The starting design was a 65-residue helical minibinder set against a DUF6455 domain-containing protein from Shimia.

Target sequence: MPDIAKMKRHASLVDTAAARLGIDLEEQALSGALRFDEISDAVLKCMSCTNPDDCAHWLSRNEPVAESPPVYCRNKSLMRRLKEVPA

Starting binder: NLSKILLAIALPFLKKEGYGDVVEKAKSPLEILEKAAEIIKNSEEYKEFYKEIEELIEEIKKANQ

Here is the predicted structure of the unmutated complex.
């Protein structure tokens, strides 16, 4: 059975990382630019990340919109694509 | 709000439970949430998860009135 608490943590990490890059995942999903399957895969990929604490530290800073996620981010390609697509 | 709940619980849950075709074909958050609720309706393990999903379903239905 999947660990719901871990899913919640990593969903929050994905959503917050996207927001740091200027991406509103909810808006992208509602507009059709982001498929629900892609959100599901993004969370599952993030759950396999070996650097969640470093990612959380990066996200805890109250910084302006960033250009790219950390180099270890398994959702790097997805974030790059969404950053280029207006909602 | 909708994205946070979908990201946190229903979408990865459905994929892990073998309902990837539902996730792939869904046209609205409501379809995803109702399927997840159906699967866990009687689950003691997921009782709090079920409650969260039902609350969001009601919010979406109210917003669509």

Binder helix 1 supplied much of the interface: L11 lay against target F36, I39 and S40, P12 met target V43 and L44, and K15 formed a salt bridge with target D41. Binder V23, A26, P29 and I32 gathered around target F36, while binder E45, Y46 and F49 reached the target's N-terminal end. All structures and binding outcomes described here were predicted, not measured. Each round altered the best design so far, termed the reference.

Round 1 introduced P12V in helix 1, where the proline touched target V43 and L44. Carrying this change, the modelled complex appeared more stable than the starting one, and it became the reference. The valine kept both contacts and added target M7 and S40. Binder I5 gained target A11, S12 and D15, although binder L11 lost target S40 and binder E52 lost its salt bridge to target K8. Removing the proline probably let the helix settle differently along the target.

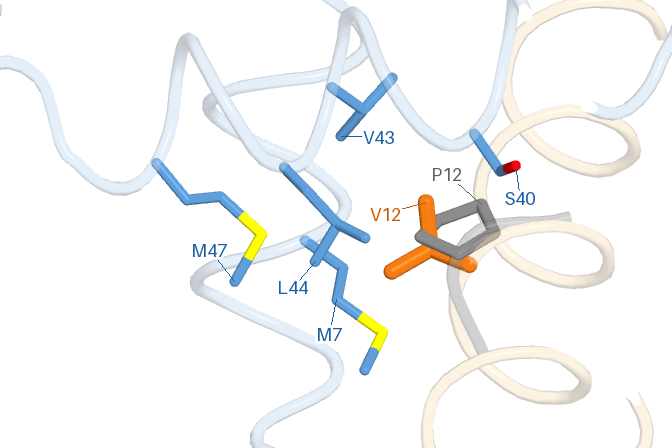
P12V is shown with target M7, S40, V43, L44 and M47, with the old side chain in gray, the new one in orange and target residues in blue. Each close-up shows one of several predicted models, with close polar atoms joined by dashes; the discussion ignores those that don't recur across predictions.

Round 2 tested K15H in helix 1, replacing a lysine that paired with target D41 and leaned on target L44. Assessed against the target, the variant showed a large predicted loss in affinity. It could not be placed reliably. Histidine, shorter and mostly uncharged, presumably could not sustain the salt bridge.

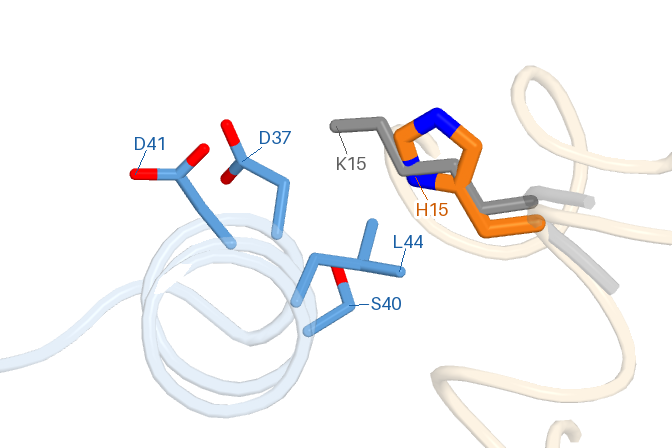
K15H is shown beside target D37, S40, D41 and L44.

In round 3, I9Y replaced a helix 1 isoleucine resting on target I4, M7 and K8. The change was predicted to be strongly unfavorable for binding. No dependable binding mode emerged, perhaps because the aromatic ring was too large for the space the isoleucine filled.

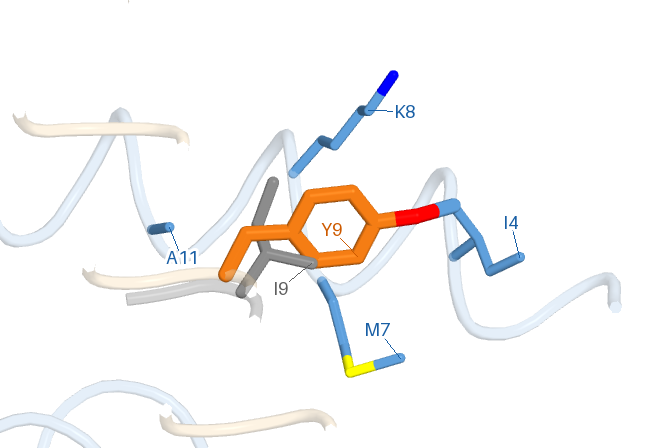
I9Y is shown with target I4, M7, K8 and A11.

Round 4 made S28T in the loop before helix 3, where the serine only grazed target F36. This rendered the binder neither more nor less potent in predicted binding, and serine was retained. Threonine was equally peripheral, so its extra methyl group apparently had little to contribute.

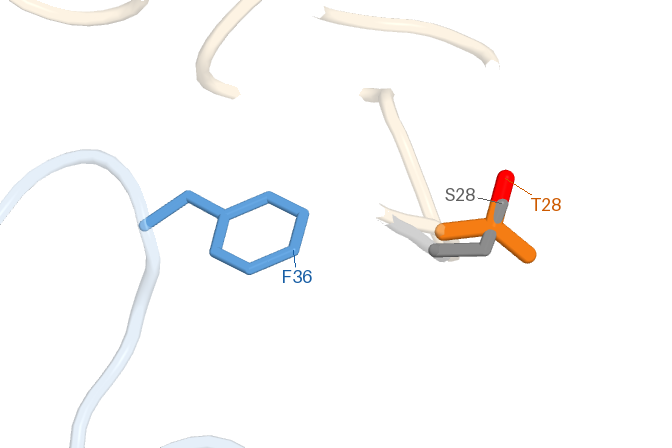
S28T is shown near target F36.

Round 5 brought L11M to helix 1, at a leucine seated against target F36 and I39. With methionine there, the computed complex appeared far less stable than the reference. Its geometry was uncertain, but a flexible, unbranched chain may have filled this hydrophobic patch less well than leucine.

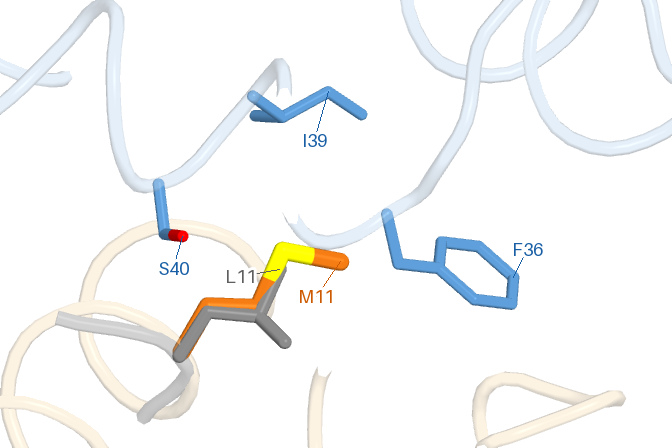
L11M is shown with target F36, I39 and S40.

Round 6 tried V12M, exchanging the valine that contacted target M7, S40, V43 and L44. The variant showed a large loss in computed affinity, and no trustworthy arrangement was obtained. The site seemed to accept compact side chains, such as valine or proline, more readily than a long one.

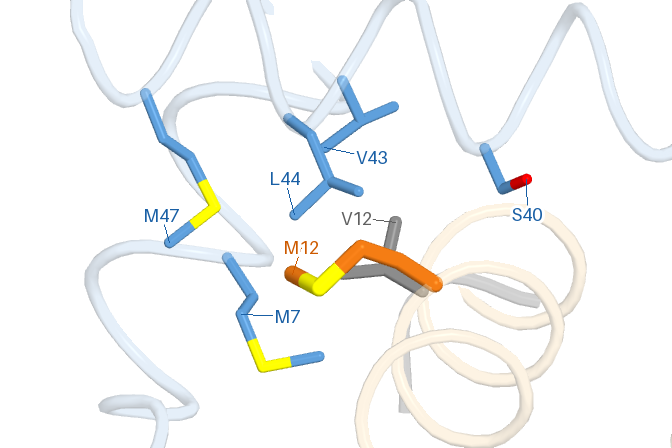
V12M is shown among target M7, S40, V43, L44 and M47.

In round 7, E45L replaced a loop glutamate lying against target M1. The change was predicted to be unfavorable for binding. Leucine found no lasting contact with the target, and the return of the salt bridge between binder E52 and target K8 did not compensate. The hydrophobic side chain may simply have been left exposed.

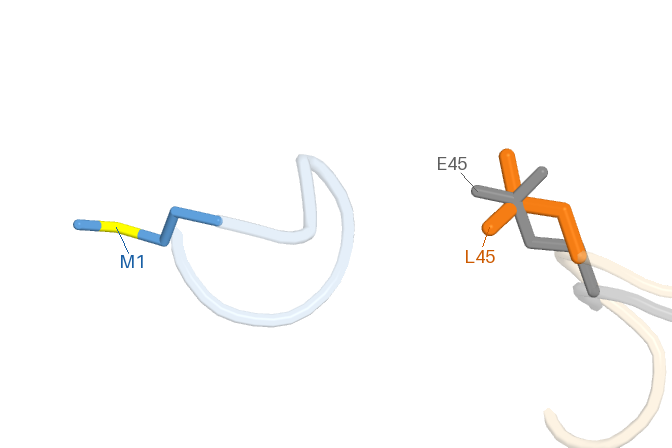
E45L is shown near target M1.

Round 8 examined V23A in helix 2, where the valine met target F36 and D37. This rendered the binder less potent in modelled binding. Alanine reached only D37, and binder A26 also lost target F36, amid other shifts at the interface. Thinner cover over that aromatic ring was the likely cost.

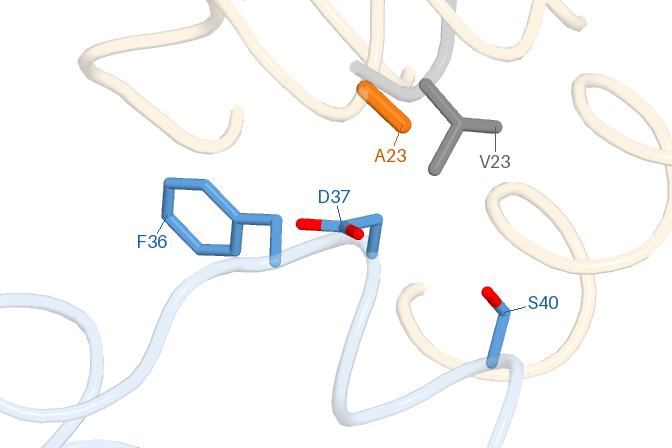
V23A is shown with target F36, D37 and S40.

Round 9 returned to the loop glutamate beside target M1 with E45A. Carrying alanine, the predicted complex appeared more stable than the reference, and the change was kept alongside P12V. The new residue only brushed M1, and binder I5 lost target S12. These contacts did not explain the gain, though the contrast with leucine suggested that the loop preferred a small residue.

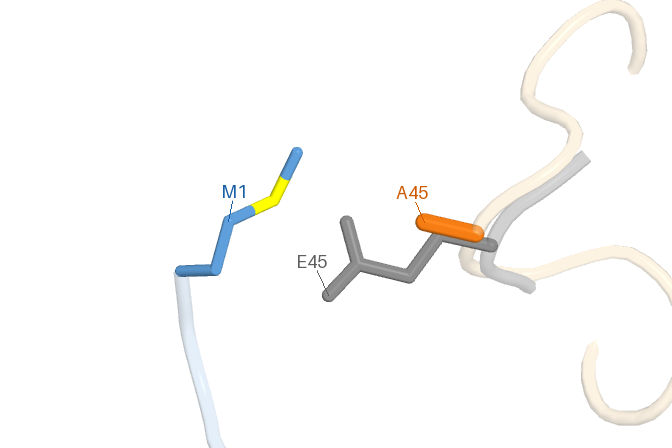
E45A is shown near target M1.

Round 10 placed K27H in the loop before helix 3, at a lysine that scarcely reached target F36. The variant showed a large drop in predicted affinity. Histidine was just as marginal, while binder I5 traded target A11 and D15 for S12. Helix 1 may have shifted, but the local contacts offered no explanation.

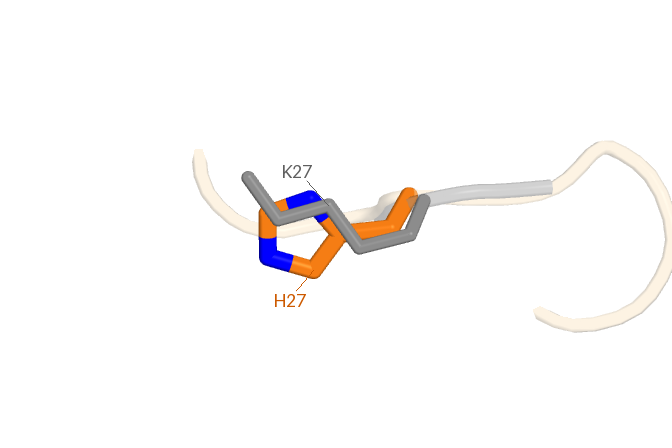
K27H is shown with no target residue close enough to be drawn.

In round 11, Y46M replaced a loop tyrosine that touched target M1 and I4 and hydrogen-bonded to the backbone of target P2. The change was computed to be unfavorable for binding. Methionine kept only I4, suggesting that the ring and its hydroxyl had helped hold the target's N-terminus.

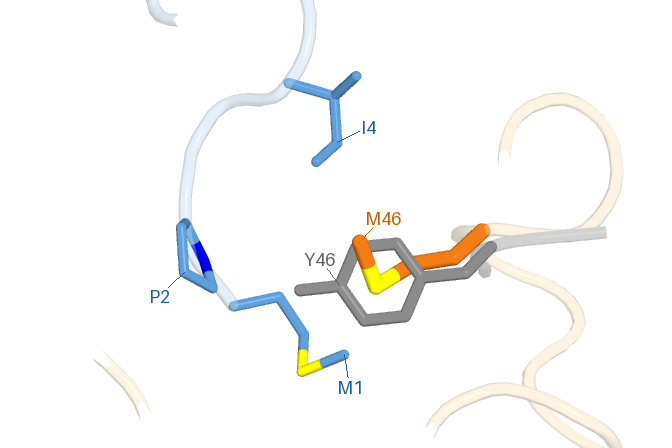
Y46M is shown with target M1, P2 and I4.

Round 12 tested E17A at a helix 1 glutamate adjoining target P2. It rendered the binder far less potent in predicted binding. Alanine made no persistent contact, and binder K4 and I5 both lost packing against target D15, with K4 engaging target D24 and E26. These distant effects suggested that the whole helix had been reseated.

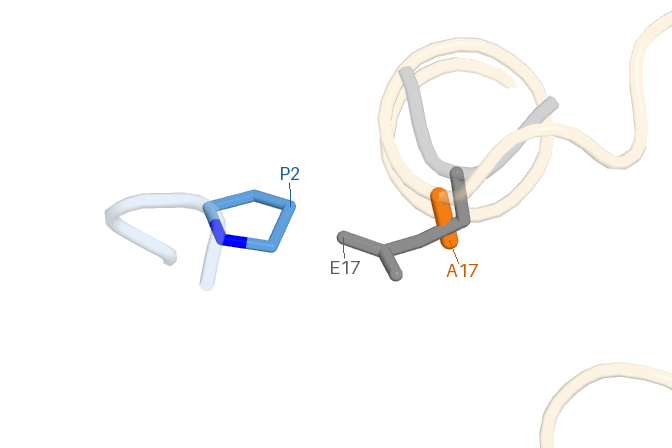
E17A is shown near target P2.

Round 13 introduced F49Y in helix 4, where the phenylalanine rested on target I4. With tyrosine, the modelled complex appeared much less stable than the reference, and its arrangement remained unresolved. The added hydroxyl may have been crowded or buried without a hydrogen-bonding partner.

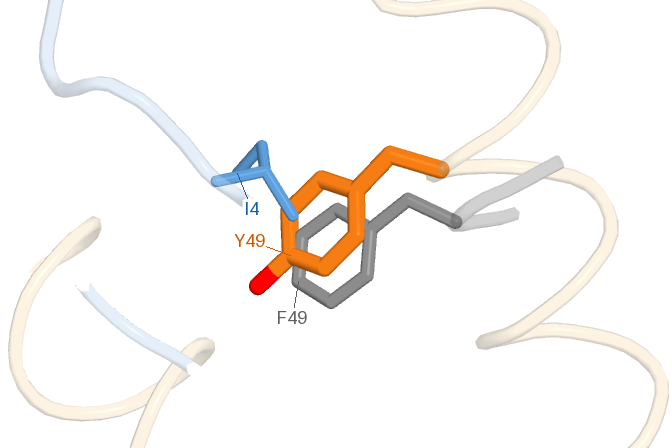
F49Y is shown beside target I4.

In round 14, K4A removed a helix 1 lysine that lay against target D15 and formed a salt bridge with it. The variant showed a steep loss in expected affinity. Alanine hardly reached target D15 or E26, although binder N1 gained hydrogen bonds to both. Those bonds apparently could not replace the lysine at this acidic patch.

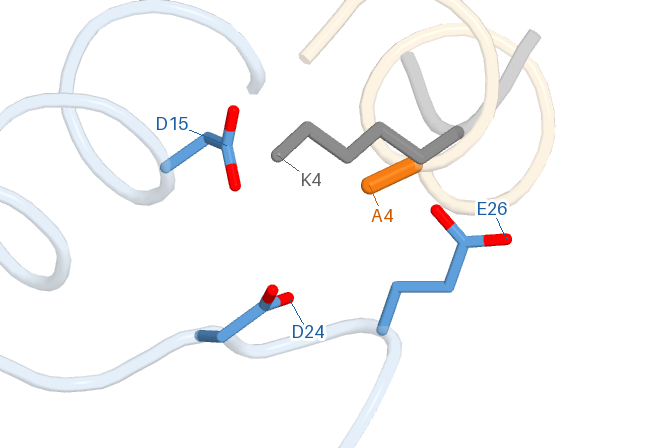
K4A is shown with target D15, D24 and E26.

Round 15 revisited the lysine paired with target D41, this time with K15Q. The change was predicted to be highly unfavorable for binding and yielded no credible placement. Glutamine is polar but neutral, so this result, together with that for histidine, pointed to a need for positive charge.

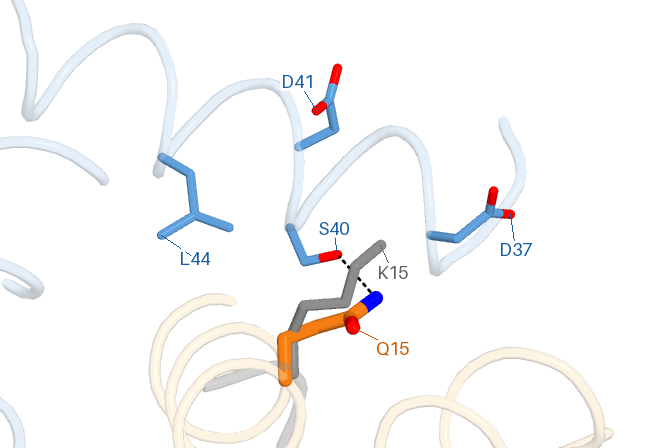
K15Q is shown beside target D37, S40, D41 and L44.

Round 16 made A8Y in helix 1, where the alanine made only glancing contact with target A11, I39 and V43. This rendered the binder more potent in predicted binding, and the variant became the reference. Tyrosine lay against target A11, D15 and I39 and hydrogen-bonded to D15 and the backbone of target E26. It probably filled an underused space while satisfying its hydroxyl. The gain came even though binder I32 lost target F36 and binder E24 approached the like-charged target D37.

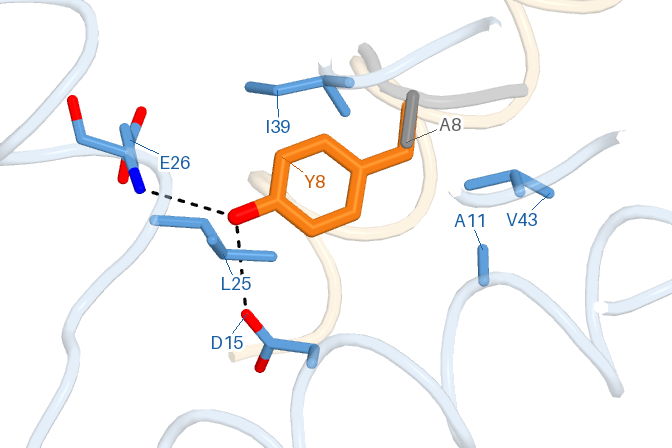
A8Y is shown among target A11, D15, L25, E26, I39 and V43.

Round 17 tried L11W at the helix 1 leucine contacting target F36 and I39. Carrying tryptophan, the computed complex appeared far less stable than the reference. The ring kept both partners, but binder I9 lost target I4. Taken with the methionine result, this suggested that leucine's shape mattered more than hydrophobicity alone.

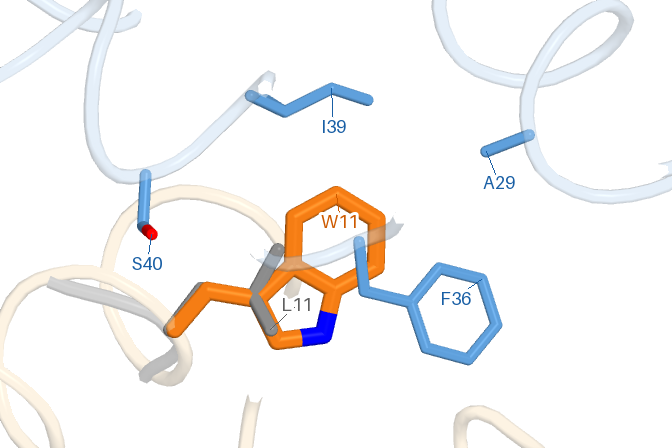
L11W is shown with target A29, F36, I39 and S40.

The best design overall was A8Y/P12V/E45A, which had a confidently modelled interface and was predicted to bind far better than the starting design.

Final binder: NLSKILLYIALVFLKKEGYGDVVEKAKSPLEILEKAAEIIKNSEAYKEFYKEIEELIEEIKKANQ

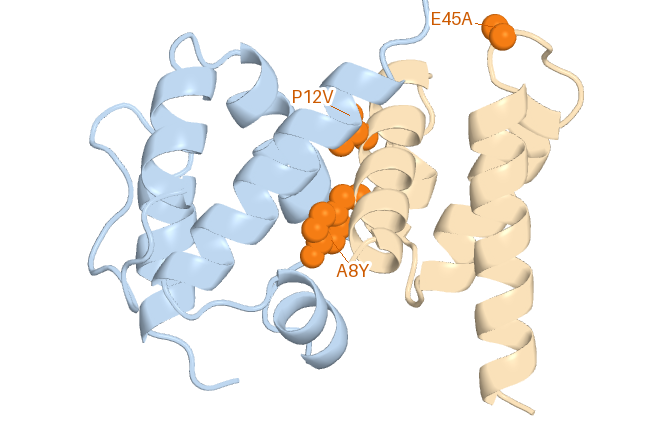
The whole final complex is shown with the target in pale blue, the binder in pale orange and the side chains that differ from the start as orange spheres.

Against this target, the predictions favored a binder helix with a closely fitted hydrophobic face: I9 against target I4, M7 and K8, L11 against target F36 and I39, and a compact V12 among target M7, S40, V43 and L44. Binder position 8 had room for a tyrosine that both packed and hydrogen-bonded. Lysines were preferred on either side of this face, with K4 at target D15 and D24 and K15 at target D41. Further support appeared to come from binder V23 over target F36, binder Y46 and F49 on target I4, and a small residue at binder position 45.

The predictions disfavored neutralizing either flanking lysine, enlarging binder positions 9, 12 or 49, reshaping L11, and trimming V23 or Y46. They also favored leaving binder E17 and K27 in place, despite how little of the target those residues touched.